# Nanobody mutations at the surface of a (2Fe-2S) ferredoxin domain

The target is a (2Fe-2S) ferredoxin domain-containing protein from Hyphomicrobiales. The site combines a cysteine-containing loop, a strand with an accessible backbone edge, and charged residues on the surrounding helices and loops.

Target sequence: MTIMPNKSSLPIARPKRPPPVLICGKCLSKIDGGKKLKHALKAELKQAAAAHGSKRPKLVTTGCLGICPKRAVVTASAPTLGRGEYVLLEQRKELEEAVTALMNQS

Starting nanobody: EVQLVESGGRLVRTGGSLRLSCAASGDISRIRSMGWFRQAPGKEREVVAEIDTIDGYTWHADFVKGRFTISRDNAKNTVYLQMNSLKPEDTAVYYCAALTRSSGVYISQHWGQGTQVTVSS

All structures and effects on binding described here are computed by a model, not measured. Numbering is sequential along each chain and follows no antibody scheme. Each trial mutates the working design, the best nanobody up to that point, and is compared with it.

## The cysteine loop and the CDR3 contact patch

Trial 1 combines Arg32→Ser in CDR1 with Glu50→Val and Asp52→Asn in CDR2, and predicted affinity falls sharply. The mutations remove two salt bridges, from Arg32 to target Glu90 and from Asp52 to target Arg71, along with the hydrogen bond from Glu50 to the backbone of target Cys68. The variant cannot be placed reliably on the target, and no one mutation can be blamed.

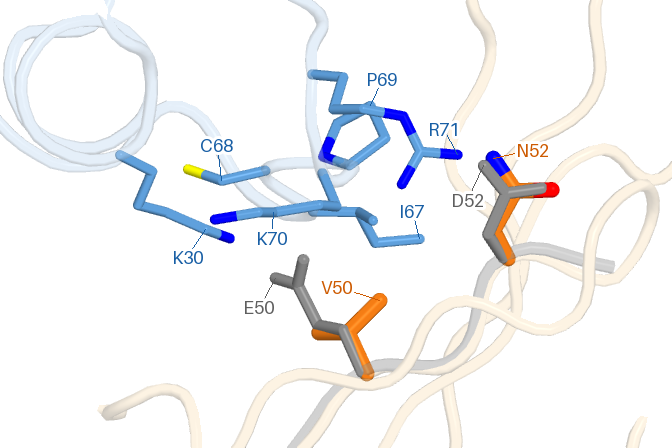
Glu50→Val and Asp52→Asn overlaid on the earlier pose near target Cys68 and Arg71, with old side chains gray, new ones orange and target residues blue. Only one of the repeated predictions is pictured each time, with dashes for its possible hydrogen bonds; a bond that most other predictions lack is treated as absent in the text.

In trial 2, Glu50→Arg alone is computed to be strongly unfavorable. Glu50 lies against target Cys68, with target Lys30 and Lys70 nearby. A long, positive side chain probably suffers both crowding and repulsion there.

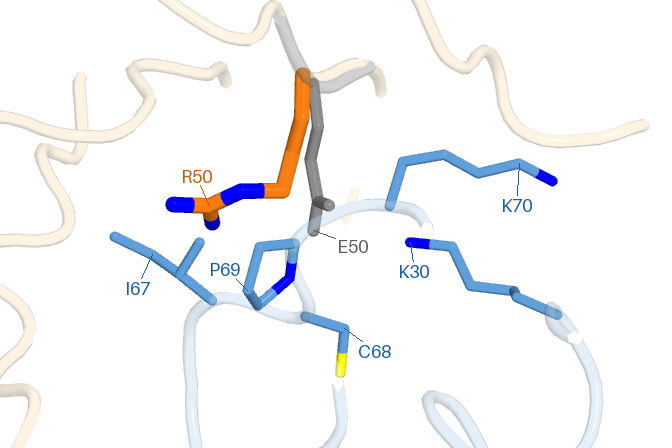
Glu50→Arg on the earlier pose, with target Lys30, Cys68 and Lys70.

With Val105→Met in CDR3, trial 3, predicted affinity falls steeply. Val105 rests on target Val87 and Glu97 while its backbone hydrogen-bonds to that of target Leu88. The longer methionine may not fit without disturbing this pairing.

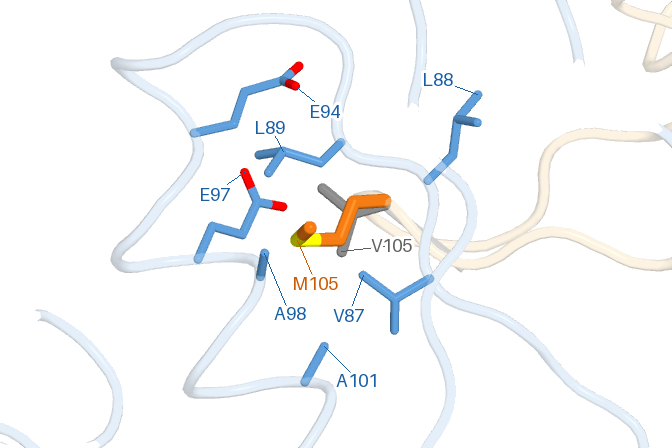
Val105→Met on the earlier pose, beside target Val87, Leu88 and Glu97.

Trial 4 makes Trp59→Tyr in CDR2, which is computed to be highly unfavorable. Trp59 lies against target Lys30, whereas the variant has no dependable bound model. Tyrosine can also pack against lysine, so the contacts do not explain a loss this large.

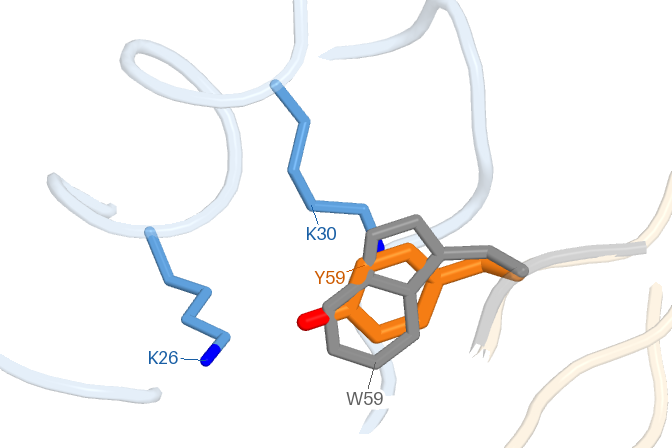
Trp59→Tyr on the earlier pose, near target Lys26 and Lys30.

Ser33→Arg in CDR1, trial 5, brings a large fall in predicted affinity. The small serine only grazes target Ile67 and Pro69. Arginine probably lacks room against this loop, and it adds positive charge near target Lys70 and Arg71.

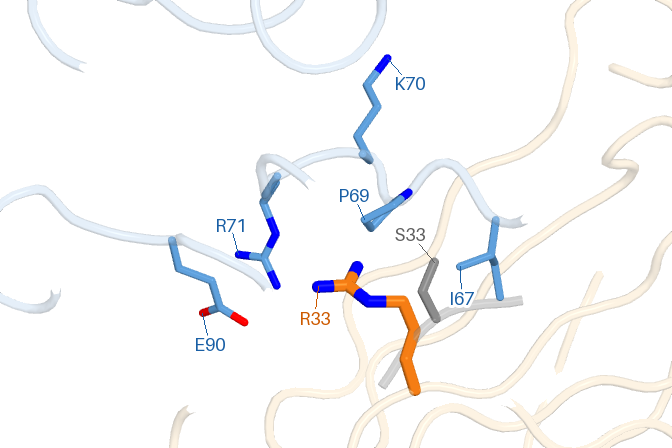
Ser33→Arg with target Ile67, Pro69, Lys70 and Arg71.

Trial 6, Asp52→Phe, is computed to be very unfavorable. It trades the salt bridge to target Arg71 for a bulky, uncharged ring. Either the lost charge or the added volume could be responsible.

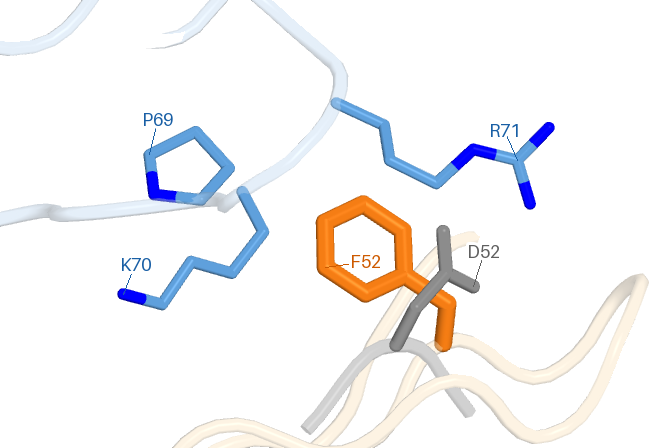
Asp52→Phe beside target Pro69, Lys70 and Arg71.

In trial 7, Tyr106→Glu in CDR3 makes predicted affinity fall a long way. Tyr106 packs against target Glu85, Val87 and Ala101, and hydrogen-bonds to target Arg83, Asn104 and the Ala101 backbone. Glutamate lacks the ring's packing surface and is likely repelled by target Glu85.

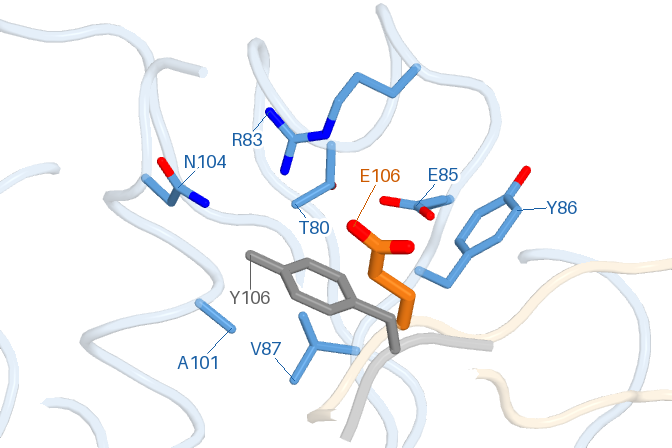
Tyr106→Glu on the earlier pose, among target Arg83, Glu85, Val87, Ala101 and Asn104.

Trial 8 tests Val105→Gly, and predicted affinity falls heavily. Glycine offers target Val87 and Glu97 no side chain, and its flexibility may loosen the backbone pairing with target Leu88. Taken with the methionine result, this suggests a need for a compact, strand-forming residue.

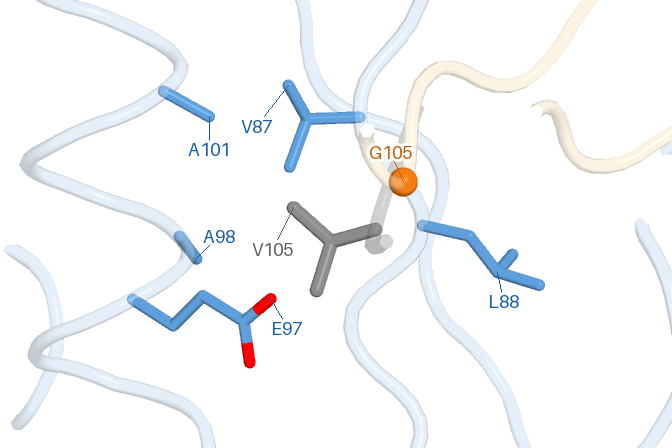
Val105→Gly on the earlier pose, facing target Val87, Leu88 and Glu97.

## The strand edge and the lysine-bearing helix

Ile107→Val in CDR3, trial 9, is computed to be favorable and enters the working design. Valine keeps the backbone hydrogen bond to target Tyr86 and the packing against target Tyr86 and Leu88. Elsewhere, binder Ser33, Glu50 and Leu99 gain packing against target Pro69, Ile67 and Leu88 respectively, while target Ile67 loses its packing with binder Ala97 and its hydrogen bond with binder Gln109. The shorter side chain may let the surfaces settle together differently.

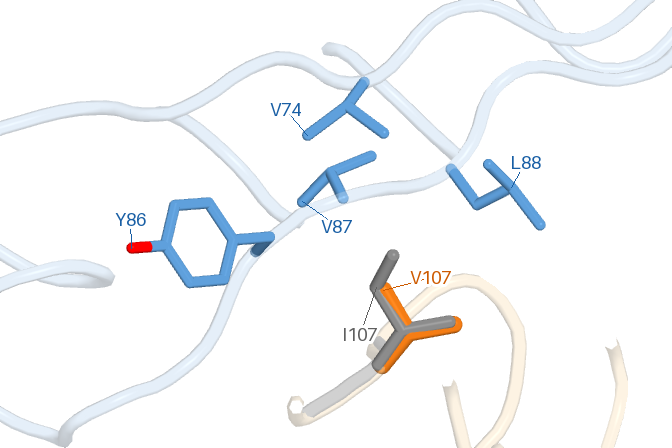
Ile107→Val against target Val74, Tyr86 and Leu88.

Trial 10 changes three CDR3 neighbors, Tyr106→Arg, Val107→Asn and Ser108→Gly, and predicted affinity falls sharply. Ser108 only brushes target Gly84 and Glu85, but the other two cover the target strand from Tyr86 to Leu88. Losing their nonpolar surface is a plausible cause, though the effects cannot be separated.

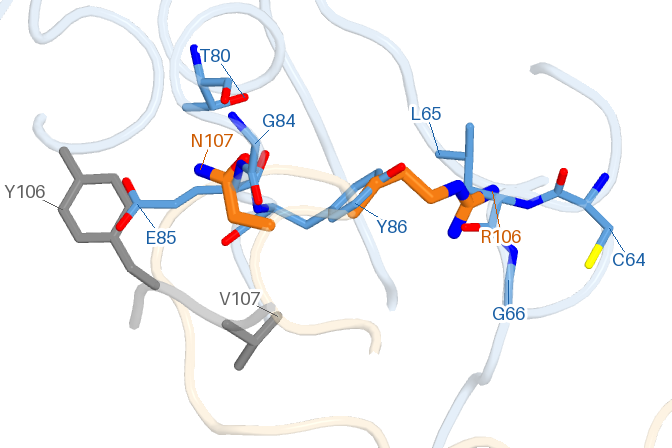
Tyr106→Arg and Val107→Asn on the earlier pose, near target Gly84, Glu85 and Tyr86.

In trial 11, Trp59→Gln leaves predicted affinity about unchanged, and the working design keeps tryptophan. Trp59 at this point contacts target Lys26 and Lys30. Glutamine retains the packing against target Lys30 and hydrogen-bonds to it and to the backbone of target Cys68. These bonds may offset the lost ring in a way that tyrosine cannot.

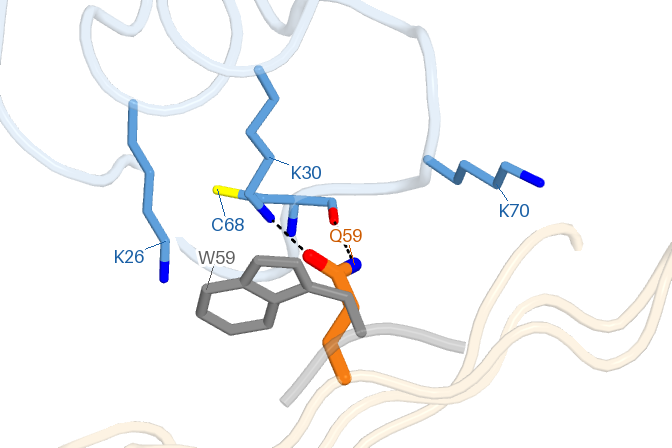
Trp59→Gln with target Lys26, Lys30 and Cys68.

Trial 12 joins Arg32→Asp, Gly104→His and Val105→Pro, a set computed to be strongly unfavorable. Aspartate puts a like charge where Arg32 pairs with target Glu90, and histidine adds bulk near target Glu97. Proline has no backbone NH and may disrupt the pairing with target Leu88. With no reliable bound model, all three remain possible causes.

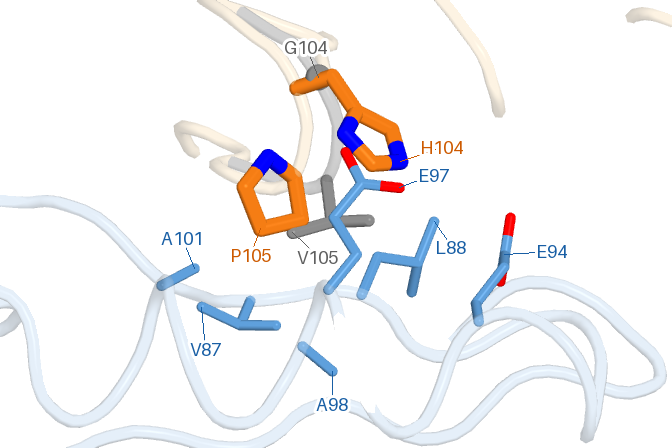
Val105→Pro and Gly104→His on the earlier pose, by target Val87, Leu88 and Glu97.

## The loop-facing surface and the charged rim

Trial 13 brings Glu50→Thr and Ile54→Glu in CDR2 together with Ser102→Arg in CDR3, and predicted affinity rises. All three are carried forward. Thr50 makes only light contact, giving up the glutamate's salt bridge to target Lys30 and hydrogen bond to target Cys68. Position 54 has no stable contact before or after, and Arg102 loses the serine's hydrogen bond to target Glu85 without a steady replacement in this model.

The gains lie elsewhere: binder Asp52 packs against target Pro69, and binder Ala97 and Gln109 recover their contacts with target Ile67. A smaller residue at position 50 may let the loop seat better, but the credit belongs to the set.

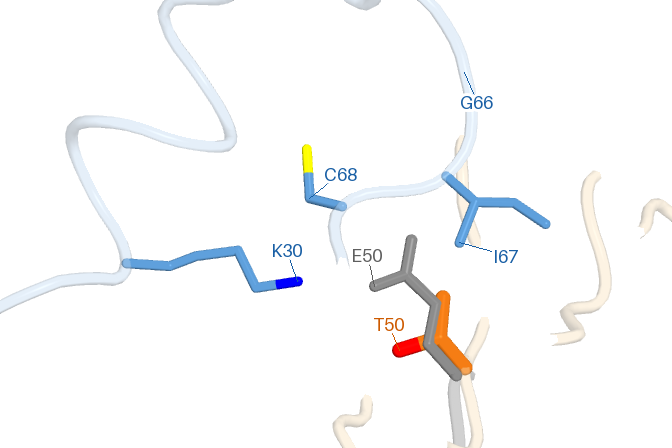
Glu50→Thr near target Lys30, Ile67 and Cys68.

With Thr50→Glu, Val105→Thr and Ser108→Thr in trial 14, predicted affinity falls. Glu50 regains its hydrogen bond to target Cys68, Thr108 meets target Glu85, and binder Asp52 and Asp55 form salt bridges with target Arg71. However, Thr105 loses the packing against target Val87, and binder Arg32, Ser33 and Asp52 lose theirs against target Pro69. Close packing seems to matter more here than extra polar contacts.

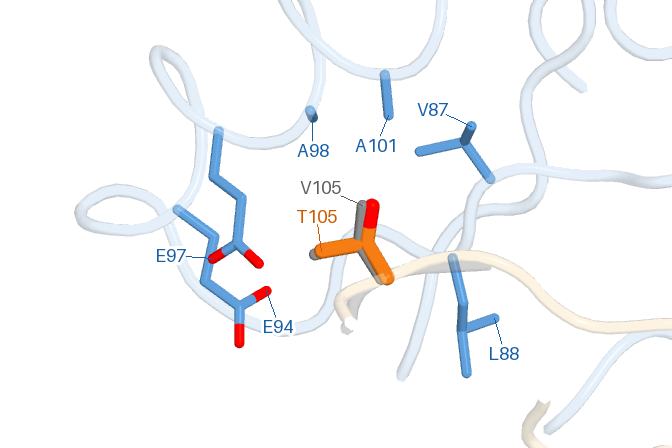
Val105→Thr beside target Val87, Leu88 and Glu97.

Trial 15, Thr100→Val in CDR3, is computed to be favorable and joins the working design. Neither residue makes a lasting contact with the target, so the effect appears indirect. Binder Tyr106 regains its hydrogen bond to target Arg83, and framework Trp111 packs against target Gly66. Valine may help hold CDR3 in a suitable shape.

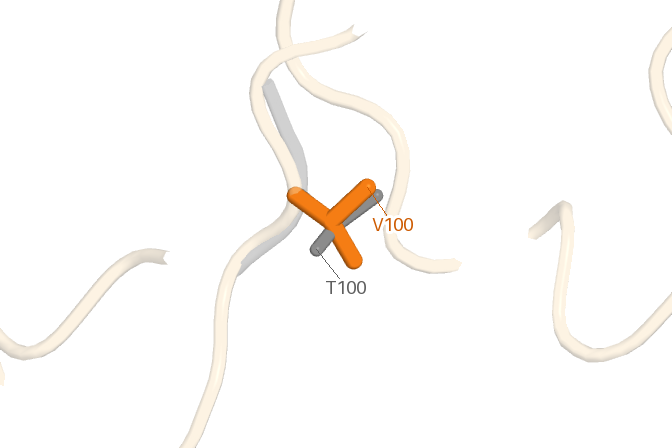
Thr100→Val, with no target residue close enough to draw.

In trial 16, Arg32→Phe, Arg102→Ser and Tyr106→Asp produce a steep fall in predicted affinity. In the working design Arg102 now forms a salt bridge with target Glu85, as Arg32 does with target Glu90. The mutations remove both positive charges and replace the tyrosine ring with an acid, probably a poor match for this acidic rim.

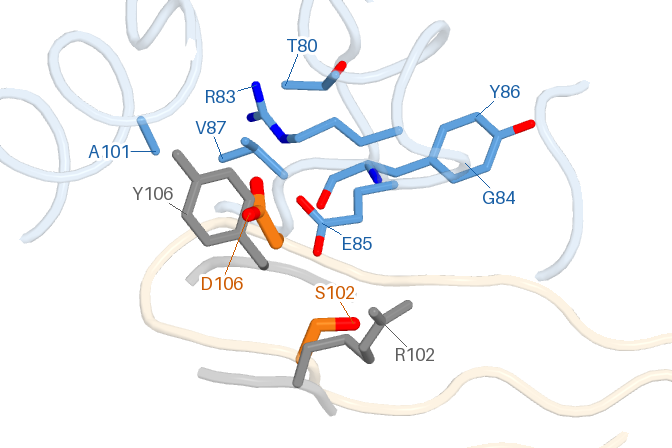
Tyr106→Asp and Arg102→Ser on the earlier pose, near target Arg83, Glu85 and Val87.

Trial 17 combines Arg101→Lys, Tyr106→Glu and Gln109→Met in CDR3 and is computed to be very unfavorable. Lysine keeps the charge that Arg101 presents to target Glu90, but methionine cannot reproduce the hydrogen bonds from Gln109 to the backbone of target Leu65 and Ile67. Tyr106→Glu is costly alone in trial 7 and could be enough to explain the result.

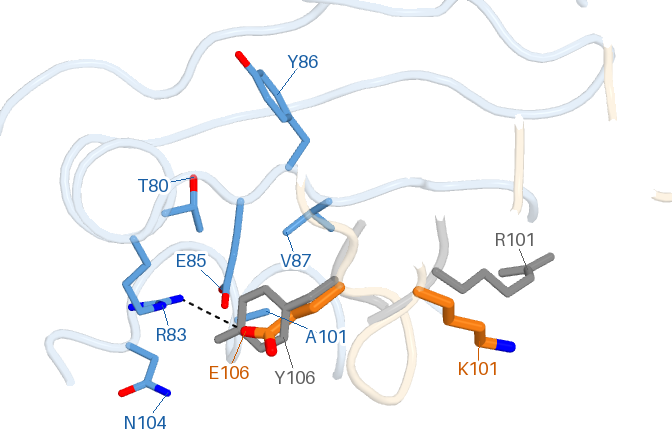
Tyr106→Glu and Arg101→Lys, with target Arg83, Glu85, Val87 and Asn104.

With Met34→Val in CDR1, trial 18, predicted affinity falls. Both side chains only skim target Ile67. Binder Arg32 and Asp52 gain contacts with target Lys70, while binder Phe37, Ala97 and Trp111 lose packing against target Cys64, Ile67 and Gly66 respectively. Methionine may support this face of the nanobody from within.

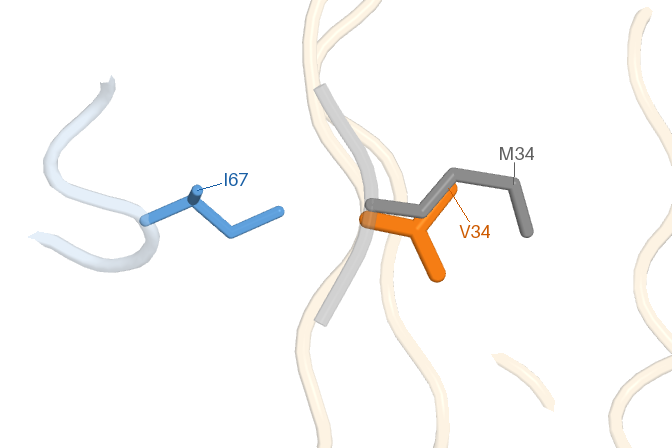
Met34→Val near target Ile67.

## The interface as a whole

The best design is the one from trial 15. It carries Glu50→Thr, Ile54→Glu, Thr100→Val, Ser102→Arg and Ile107→Val, and its predicted affinity is far above that of the starting nanobody.

Final sequence: EVQLVESGGRLVRTGGSLRLSCAASGDISRIRSMGWFRQAPGKEREVVATIDTEDGYTWHADFVKGRFTISRDNAKNTVYLQMNSLKPEDTAVYYCAALVRRSGVYVSQHWGQGTQVTVSS

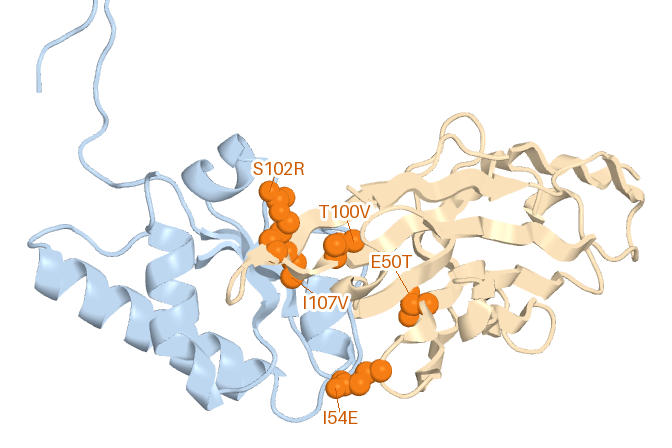
The final complex, with the target pale blue, the binder pale orange and side chains that differ from the start as orange spheres.

The predictions favor a CDR3 that pairs its backbone with target Tyr86 and Leu88, with compact valines at binder positions 105 and 107. Between them, Tyr106 supplies both a packing ring and hydrogen bonds. Valine at 100 and methionine at 34 are also preferred, apparently as structural support.

Against the target loop from Cys64 to Pro69, the models favor a close fit from binder Phe37, Ala97, Leu99 and Trp111, with Gln109 bonding to the loop's backbone and small residues at 33 and probably 50. Tryptophan or glutamine at 59 suits target Lys30. At the rim, binder Arg32 and Arg101 pair with target Glu90 and binder Arg102 with target Glu85, while binder Asp52 and Asp55 face target Lys70.

The predictions argue against arginine at binder position 33 or 50, phenylalanine at 52, tyrosine at 59, a longer or absent side chain at 105, and an acid in place of Tyr106.